The binding site on this MSMEG_0570 family protein posed a problem of mixed chemistry. Its exposed strands set small hydrophobic side chains among polar groups and charges of both signs, while nearby helices and loops added aromatic rings and more acidic groups. A helical minibinder of 83 residues had to cover the nonpolar patches while supplying partners for the polar groups it displaced water from.

Target sequence: MPEMTFVVRWPDGATQNCYSPSLVMHDHLRAGDDYSVADFCQRCTTALREAAERVRAKYGFACTSAAATIDEITGTAQRFESDARVHIVDMYPPLPATPNSQAAS

Starting binder sequence: SREEQDRRWREERHRFMPEFRRRMREYLRREGSLDERAFKRIADELLEEMRPEFERAGIDPETYRRFLHRHAPAILFNFLFNQ

The two are predicted to dock like this:
């Protein structure tokens, strides 16, 4: 099951590396977009709970890293106003591209 | 600029993981197993080698090291199950 990382920039300009055990984050976030702090936390919590459930369903154990990512994000978010902006710097790997001669490179 | 810094950040991160995975595969082939201690040692070695590149891109290597160590069990598990 492919994992992913994503990098966000908080309202104070600091970047944070985040881990997900599943590509499901792509269903909730888009690289290059901005979200309010409140919206970002809700999206991440929903997505990471889904990611953890996929790990449990496939491998039979609880993913502590998904919980750790939720804790890191919600803990950092408490420093900012709920309507301040979070920027998605990167999401890696990307979703598989639609096939064509230019998509892979 | 912020866009340029973001691009350099992405480029260094995208270069690191493929090489890290390559080193883990080689270690596993050579040693027959790969545990969390070896995972962290390989990561630390590669980070030290890439320190100048990370610093030029504005990435603190120590912050990235802590991220890798914190999530080592999950990353290692995913790596082993996709061999």
């Amino acid at each position: 099951m492919p994992e992913m990382t994503f990098v966000v920039r908080w309202p104070d300009g600091a970047t944070q590396n985040c881990y997900s055990p599943s590509l499901v984050m792509h269903d909730h976030l888009r690289a290059g977009d901005d979200y309010s702090v409140a919206d970002f936390c809700q999206r991440c919590t929903t997505a990471l709970r889904e990611a953890a459930e996929r790990v449990r369903a496939k491998y039979g154990f609880a993913c502590t890293s998904a919980a750790a990512t939720i804790d890191e994000i919600t803990g950092t978010a408490q420093r900012f106003e709920s309507d301040a902006r979070v920027h998605i710097v990167d999401m890696y790997p990307p979703l598989p591209a639609t096939p064509n001669s230019q998509a892979a490179s | 600029s912020r866009e340029e810094q973001d691009r350099r950040w992405r480029e260094e991160r995208h270069r690191f993981m493929p090489e890290f995975r390559r080193r883990m595969r080689e270690y596993l082939r050579r040693e027959g197993s790969l545990d969390e201690r070896a995972f962290k040692r390989i990561a630390d070695e590669l980070l030290e080698e890439m320190r100048p590149e990370f610093e030029r891109a504005g990435i603190d290597p120590e912050t990235y090291r802590r991220f890798l160590h914190r999530h080592a069990p999950a990353i290692l598990f995913n790596f082993l199950f996709n061999q």

All complexes described here were modelled, and the binding outcomes were predicted from them rather than measured. The binder met the target with helix 1, which lay mainly against the strands, and helix 3, which ran across target Tyr19 toward the neighbouring helices and loops. Each variant was made from, and compared with, the best design so far, called the parent.

## Variant 1: positions 13 and 75

The first variant combined p.Arg13His and p.Ile75Tyr. On helix 1, Arg13 had hydrogen-bonded to target Thr5 and Asn17, rested on Val7 and formed a salt bridge with Asp90. On helix 3, Ile75 had touched target Tyr19. Predicted binding was weaker. The complex could not be modelled reliably, so no contacts were available to explain why.

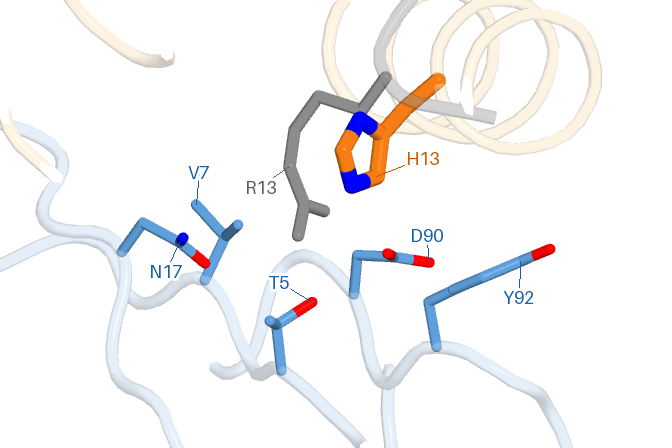
Binder p.Arg13His near target Thr5, Val7, Asn17 and Asp90, with the old side chain gray, the new one orange and target residues blue. Throughout, dashed lines are the polar contacts of just the one model drawn; the discussion ignores those that don't recur across predictions.

## Variant 2: positions 70 and 78

Mutations p.Arg70Lys and p.Asn78Asp both altered helix 3. Arg70 had paired with target Glu72, while Asn78 had hydrogen-bonded to the backbone of target Met1 and lain against Glu3. The variant was predicted to bind much more weakly. Its placement was uncertain, but a new carboxylate beside target Glu3 may have been repelled.

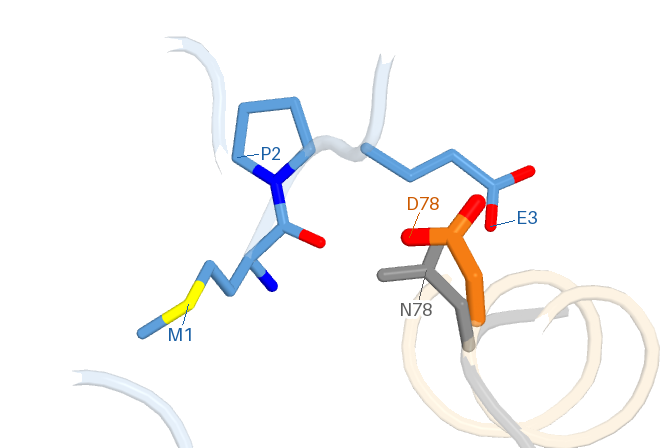
Mutation p.Asn78Asp, overlaid on the parent's pose, beside target Met1, Pro2 and Glu3.

## Variant 3: positions 9 and 13

In helix 1, p.Trp9Ile replaced a ring that had covered target Val7 and Thr15, and p.Arg13Lys replaced the arginine spanning target Thr5, Val7, Asn17 and Asp90. Predicted binding was much stronger, and this variant became the parent. Ile9 met target Val89 and Lys13 kept only the hydrogen bond to target Asn17, while binder Arg10 and Met17 gained packing against target Val89 and Tyr92, respectively. Less bulk may have let the helix settle better, although neither mutation was tested alone.

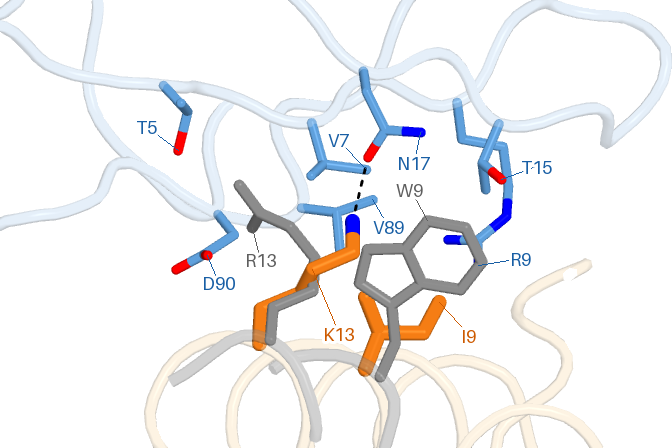
Mutations p.Trp9Ile and p.Arg13Lys facing target Val7, Thr15, Asn17, Val89 and Asp90.

## Variant 4: positions 67 and 77

Mutations p.Phe67Tyr and p.Phe77Tyr each added a hydroxyl to a ring on helix 3. Phe67 had sat among target Thr5, Asn17, Cys18 and Tyr19, and Phe77 against target Tyr59 and Phe61. The result was far weaker predicted binding. Tyr67 kept its neighbours and hydrogen-bonded to target Thr5, but Tyr77 lost target Tyr59. The new bond may not have repaid the lost packing and the cost of stripping water from a hydroxyl.

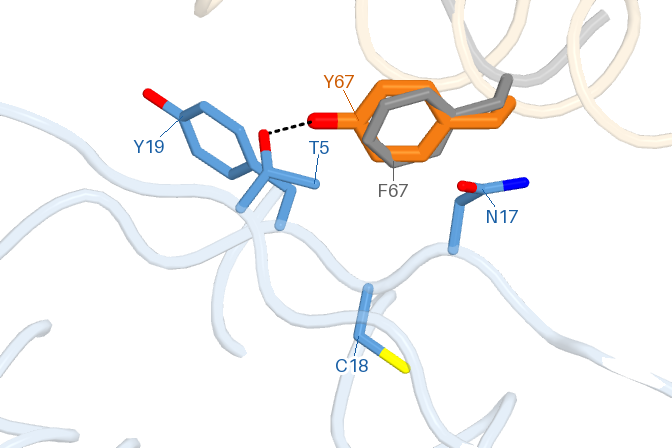
Mutation p.Phe67Tyr among target Thr5, Asn17, Cys18 and Tyr19.

## Variant 5: positions 74 and 77

Next came p.Ala74Leu, where a methyl group had touched target Tyr19, and p.Phe77Met, opposite target Tyr59 and Phe61. This pair was predicted to bind far more weakly. Leu74 additionally reached target Pro21 and Ser65, and Met77 retained both aromatic partners, but binder Asn82 lost its hydrogen bond to the backbone of target Met1. Leucine may have wedged the helix outward, or methionine may have stood in poorly for a flat ring.

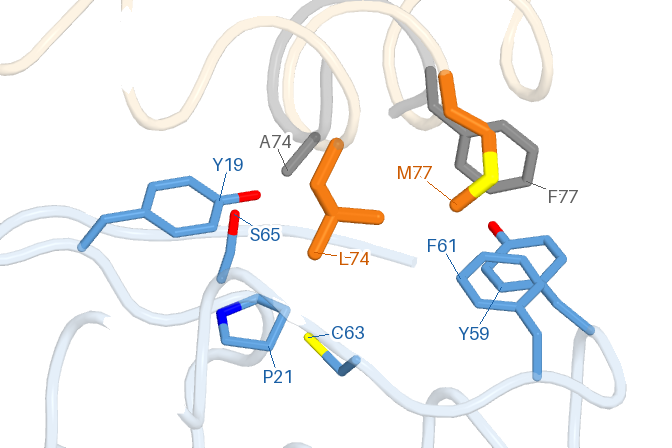
Mutations p.Ala74Leu and p.Phe77Met with target Tyr19, Pro21, Tyr59, Phe61 and Ser65.

## Variant 6: positions 13 and 67

Mutation p.Lys13Tyr replaced a hydrogen-bond donor to target Asn17, and p.Phe67Thr replaced the ring lying over target Thr5 and Asn17 through Tyr19. Predicted binding was much weaker. No dependable arrangement emerged, though threonine was plausibly too small to cover the patch that phenylalanine had occupied.

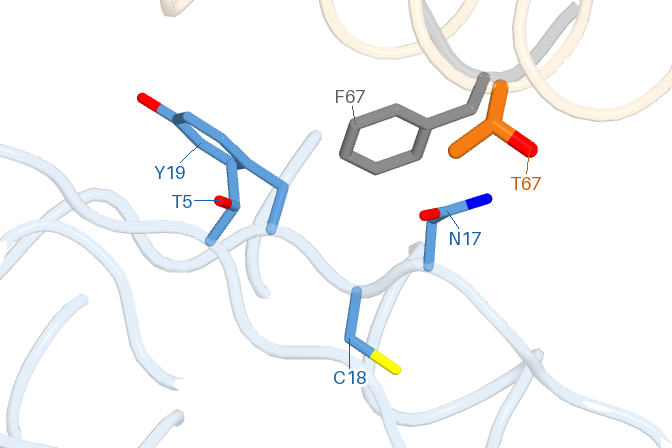
Mutation p.Phe67Thr, superimposed on the parent's pose, with target Thr5, Asn17, Cys18 and Tyr19.

## Variant 7: position 18

The single mutation p.Pro18Arg changed a helix 1 residue that had only grazed target Tyr92. The variant was predicted to bind more tightly and was carried forward. Arg18 was just as marginal a contact, but binder Lys13 now met target Val7, and binder His71 hydrogen-bonded to target Glu72. Proline lacks the amide hydrogen used in helical bonding, so the benefit probably came indirectly, from a more regular helix.

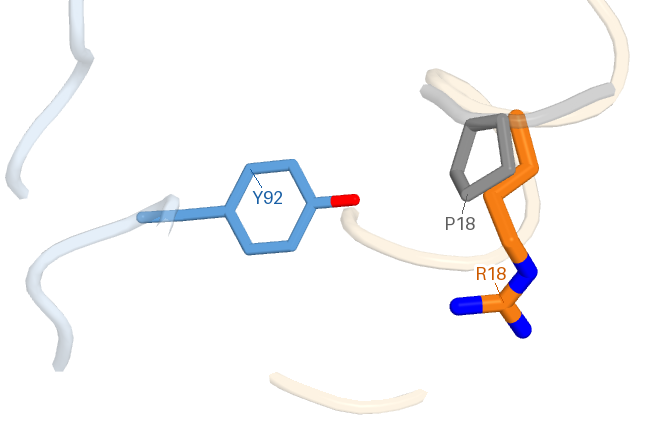
Mutation p.Pro18Arg near target Tyr92.

## Variant 8: positions 13 and 77

This variant joined p.Lys13Met to p.Phe77Asn. The lysine had contacted target Val7 and Asn17, and the phenylalanine target Tyr59 and Phe61. Predicted binding weakened. Met13 scarcely reached target Asn17, and Asn77 had no lasting partner. Binder His71 lost its hydrogen bond to target Ser65, and binder Arg2 traded packing on target Arg9 for a salt bridge with target Asp34. Uncovering the aromatic patch was a likely cost.

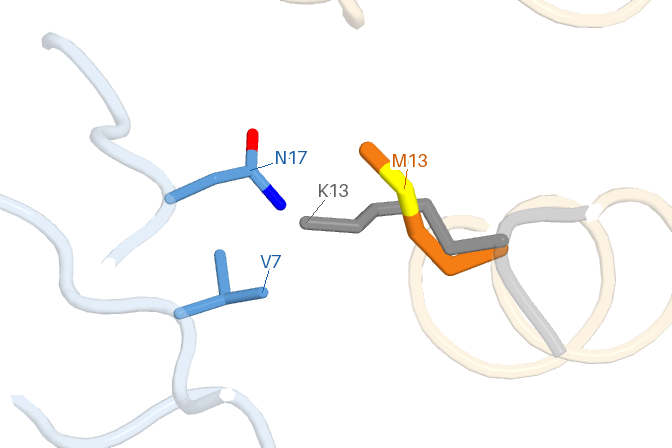
Mutation p.Lys13Met beside target Val7 and Asn17.

## Variant 9: positions 14 and 78

Mutations p.His14Ile and p.Asn78Tyr replaced residues that had hydrogen-bonded to target Asp90 and the target Met1 backbone, respectively. The variant was predicted to bind more weakly. Both bonds disappeared, although Ile14 still touched target Tyr92, and Tyr78 spread over target Pro2, Glu3, Pro21 and Tyr59, bonding to the Pro21 backbone. Binder Arg10 left target Val89 to pair with Asp90, and binder Lys13 left target Val7. The tyrosine's wider reach apparently did not offset these losses.

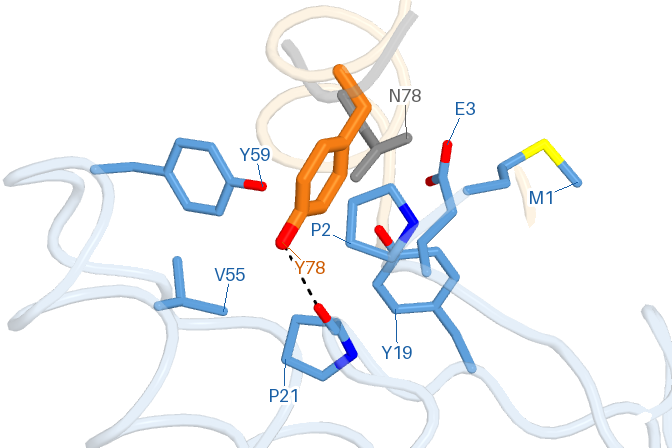
Mutation p.Asn78Tyr amid target Met1, Pro2, Glu3, Pro21 and Tyr59.

## Variant 10: positions 5 and 6

Early in helix 1, p.Gln5Asp and p.Asp6Arg rearranged the charges. Gln5 had brushed target Arg9, whereas Asp6 had formed a salt bridge with it and touched target Val89. Binding was predicted to be much weaker. Arg6 kept only target Val89, Asp5 found no steady partner, and binder Arg10 again shifted from target Val89 to Asp90. A cation facing target Arg9 was probably unfavourable, and the adjacent acid did not restore the bridge.

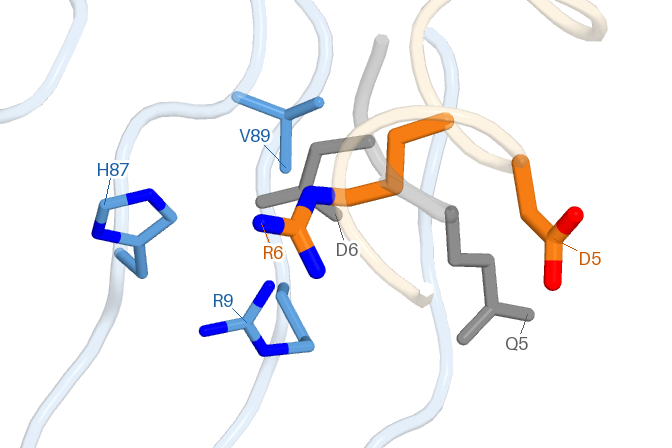
Mutations p.Gln5Asp and p.Asp6Arg opposite target Arg9, His87 and Val89.

## Variant 11: positions 2 and 6

Mutation p.Arg2Ser removed a like charge lying against target Arg9, while p.Asp6Trp removed the acid paired with it. Together they gave far weaker predicted binding. Ser2 made no persistent contact, and Trp6 lay on target Val7 and Val89, which binder Lys13 and Arg10 no longer engaged. Any relief of repulsion seemed outweighed by the missing salt bridge or by crowding from the indole.

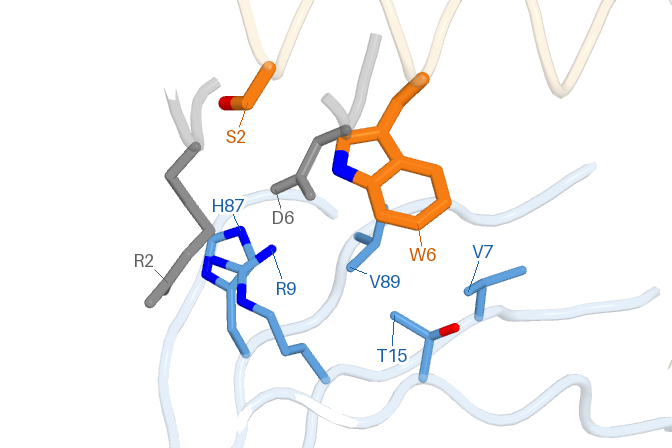
Mutations p.Arg2Ser and p.Asp6Trp near target Val7, Arg9 and Val89.

## Variant 12: positions 13 and 74

Here p.Lys13Ile altered the contact with target Val7 and Asn17, and p.Ala74Asp the contact with target Tyr19. The variant was predicted to bind much more weakly. Its position on the target remained unresolved. One possible cause was the cost of burying a carboxylate where a methyl group had fitted.

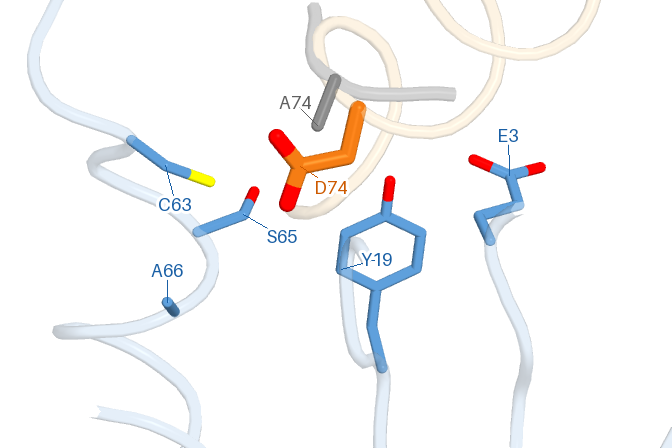
Mutation p.Ala74Asp, placed on the parent's pose, near target Glu3, Tyr19 and Ser65.

## Variant 13: position 21

Mutation p.Arg21His was tested alone. Arg21, on helix 1, had paired with target Glu3 in the starting design but hardly reached it in the parent. Predicted binding was essentially unchanged, and the parent was retained. His21 made no stable contact, suggesting that this position contributed little.

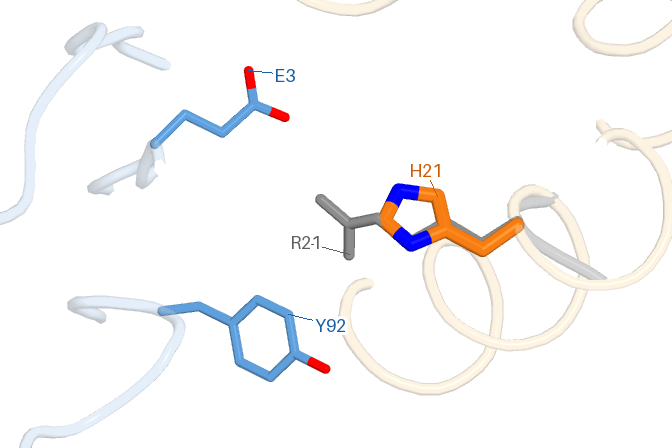
Mutation p.Arg21His with target Glu3 and Tyr92.

## Variant 14: positions 21 and 77

Mutation p.Arg21Ile changed the same marginal neighbour of target Glu3, and p.Phe77Ile replaced the ring against target Tyr59 and Phe61. Weaker binding was predicted. Ile21 had no consistent partner, Ile77 kept only target Phe61, and binder Asn78 lost its bond to target Met1. Since position 21 had tolerated histidine, the shorter reach at position 77 was the likelier cause.

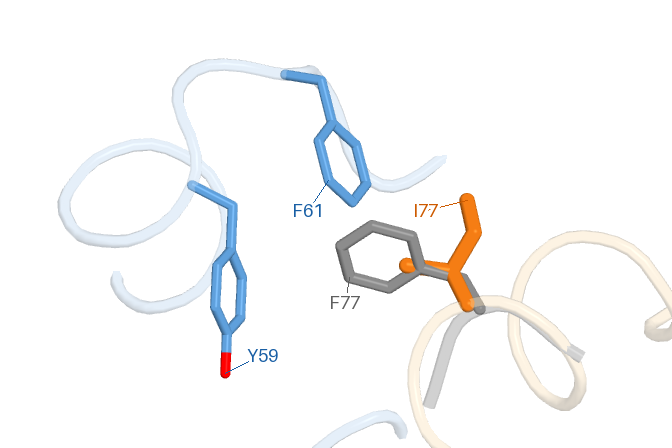
Mutation p.Phe77Ile facing target Tyr59 and Phe61.

## Variant 15: positions 13 and 78

Mutations p.Lys13Asn and p.Asn78His kept both sites polar. The lysine had met target Val7 and Asn17, and the asparagine target Met1 and Glu3. This variant was predicted to bind more weakly. Asn13 hydrogen-bonded to target Asn17 and Asp90 but missed Val7, while His78 preserved the earlier contacts and added target Pro2. Apart from the lost valine packing, the contacts offered little explanation.

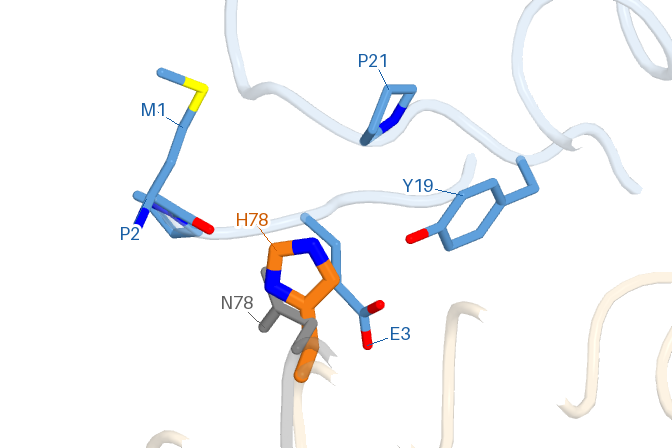
Mutation p.Asn78His beside target Met1, Pro2 and Glu3.

## Variant 16: position 71

On helix 3, p.His71Tyr enlarged a ring that had rested on target Tyr19 and hydrogen-bonded to target Ser65 and Glu72. Predicted binding stayed about the same, and the mutation was not kept. Tyr71 gave up the bond to target Ser65 but reached Ala68 and bonded to Thr69 and Glu72. The added hydrogen bonds may merely have replaced bonds to water.

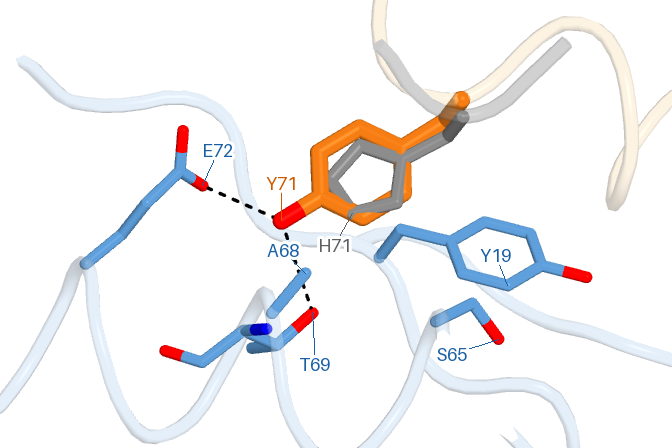
Mutation p.His71Tyr among target Tyr19, Ser65, Ala68, Thr69 and Glu72.

## Variant 17: positions 14 and 70

Mutations p.His14Asn and p.Arg70Ser shortened a side chain on each contact helix. His14 had engaged target Asp90 and Tyr92, and Arg70 had formed a salt bridge with target Glu72. Predicted binding was weaker. Asn14 touched only target Tyr92, Ser70 fell out of contact, and binder Arg10 lost target Val89. Withdrawing partners from both target acids probably contributed.

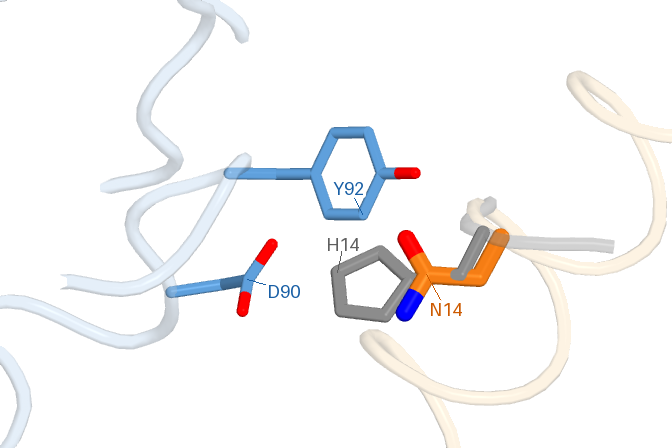
Mutation p.His14Asn near target Asp90 and Tyr92.

## Variant 18: positions 13 and 81

Mutation p.Lys13Arg restored the starting residue beside target Val7 and Asn17, and p.Phe81Ala removed a helix 3 ring from target Tyr59. The variant was predicted to bind more tightly and became the parent. Arg13 hydrogen-bonded to target Thr5, lay on Val7 and paired with Asp90. Binder Met17 also reached target Thr5, while Ala81 only skimmed target Tyr59. The regained salt bridge may have helped, hinting that variant 3 owed its gain to Ile9, but neither pair was separated.

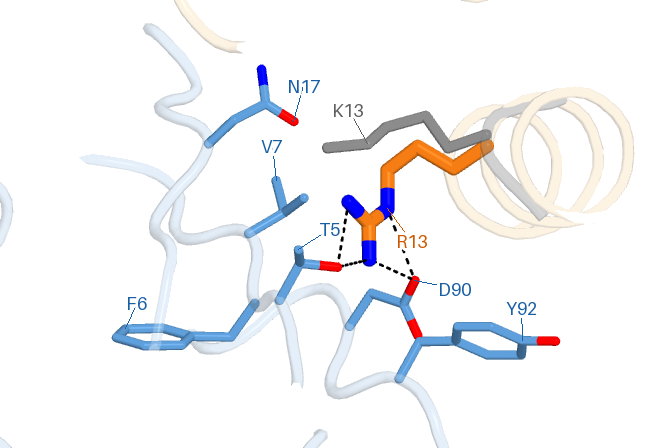
Mutation p.Lys13Arg with target Thr5, Val7, Asn17 and Asp90.

## Variant 19: positions 17 and 75

Mutation p.Met17Thr shortened a residue touching target Thr5 and Tyr92, and p.Ile75Met changed one touching target Tyr19. Predicted binding was stronger, and both mutations were kept. Thr17 retained only target Tyr92, and Met75 stayed on target Tyr19. Binder Ala81 settled against target Tyr59, while binder His71 lost its bond to target Glu72. Flexible methionine may have eased the seating of helix 3, but the contacts did not clearly explain the gain.

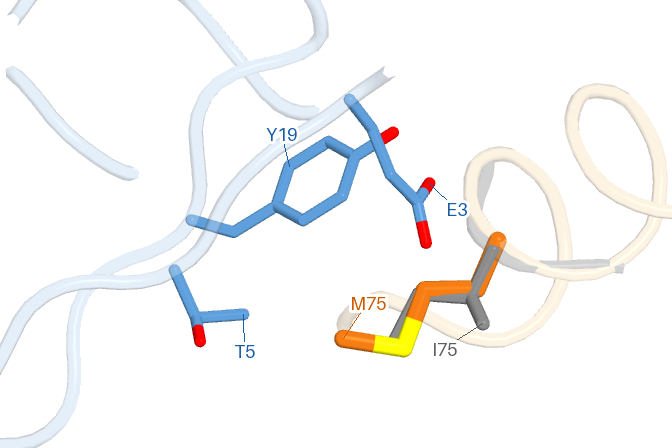
Mutation p.Ile75Met near target Glu3, Thr5 and Tyr19.

## What the site favoured

Variant 19 was the best design overall and was predicted to bind much more tightly than the start, through a confidently modelled interface. It carried p.Trp9Ile, p.Met17Thr, p.Pro18Arg, p.Ile75Met and p.Phe81Ala.

Final binder sequence: SREEQDRRIREERHRFTREFRRRMREYLRREGSLDERAFKRIADELLEEMRPEFERAGIDPETYRRFLHRHAPAMLFNFLANQ

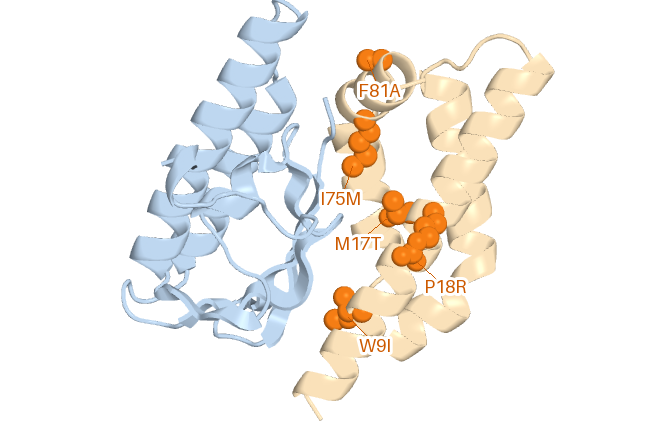
The final complex, with the target pale blue, the binder pale orange and side chains differing from the start as orange spheres.

Along helix 1, the predictions favoured polar groups matched to the target's strands: an acid at position 6 for target Arg9, arginine at 10 for the backbone of target Val89, and arginine at 13 with histidine at 14 for target Asp90. Lysine also served at 13. The best design had moderately sized residues at 9 and 17, and arginine was preferred to proline at 18.

Along helix 3, they favoured phenylalanine at 67 and 77, for the patches around target Tyr19 and target Tyr59 and Phe61, with a small residue at 74 and a flexible nonpolar one at 75. Around these, binder Arg70 paired with target Glu72, a neutral amide at 78 met the backbone of target Met1, and histidine or tyrosine suited position 71. Arginine at 21 and a ring at 81 appeared dispensable.

Most mutations came in pairs, so individual liabilities remained inferences. The predictions disfavoured variants that removed the acid at 6, put bulk or charge at 74, set an acid at 78 beside target Glu3, or replaced the phenylalanines at 67 and 77. Extra contacts did not by themselves strengthen predicted binding, particularly when they displaced existing ones.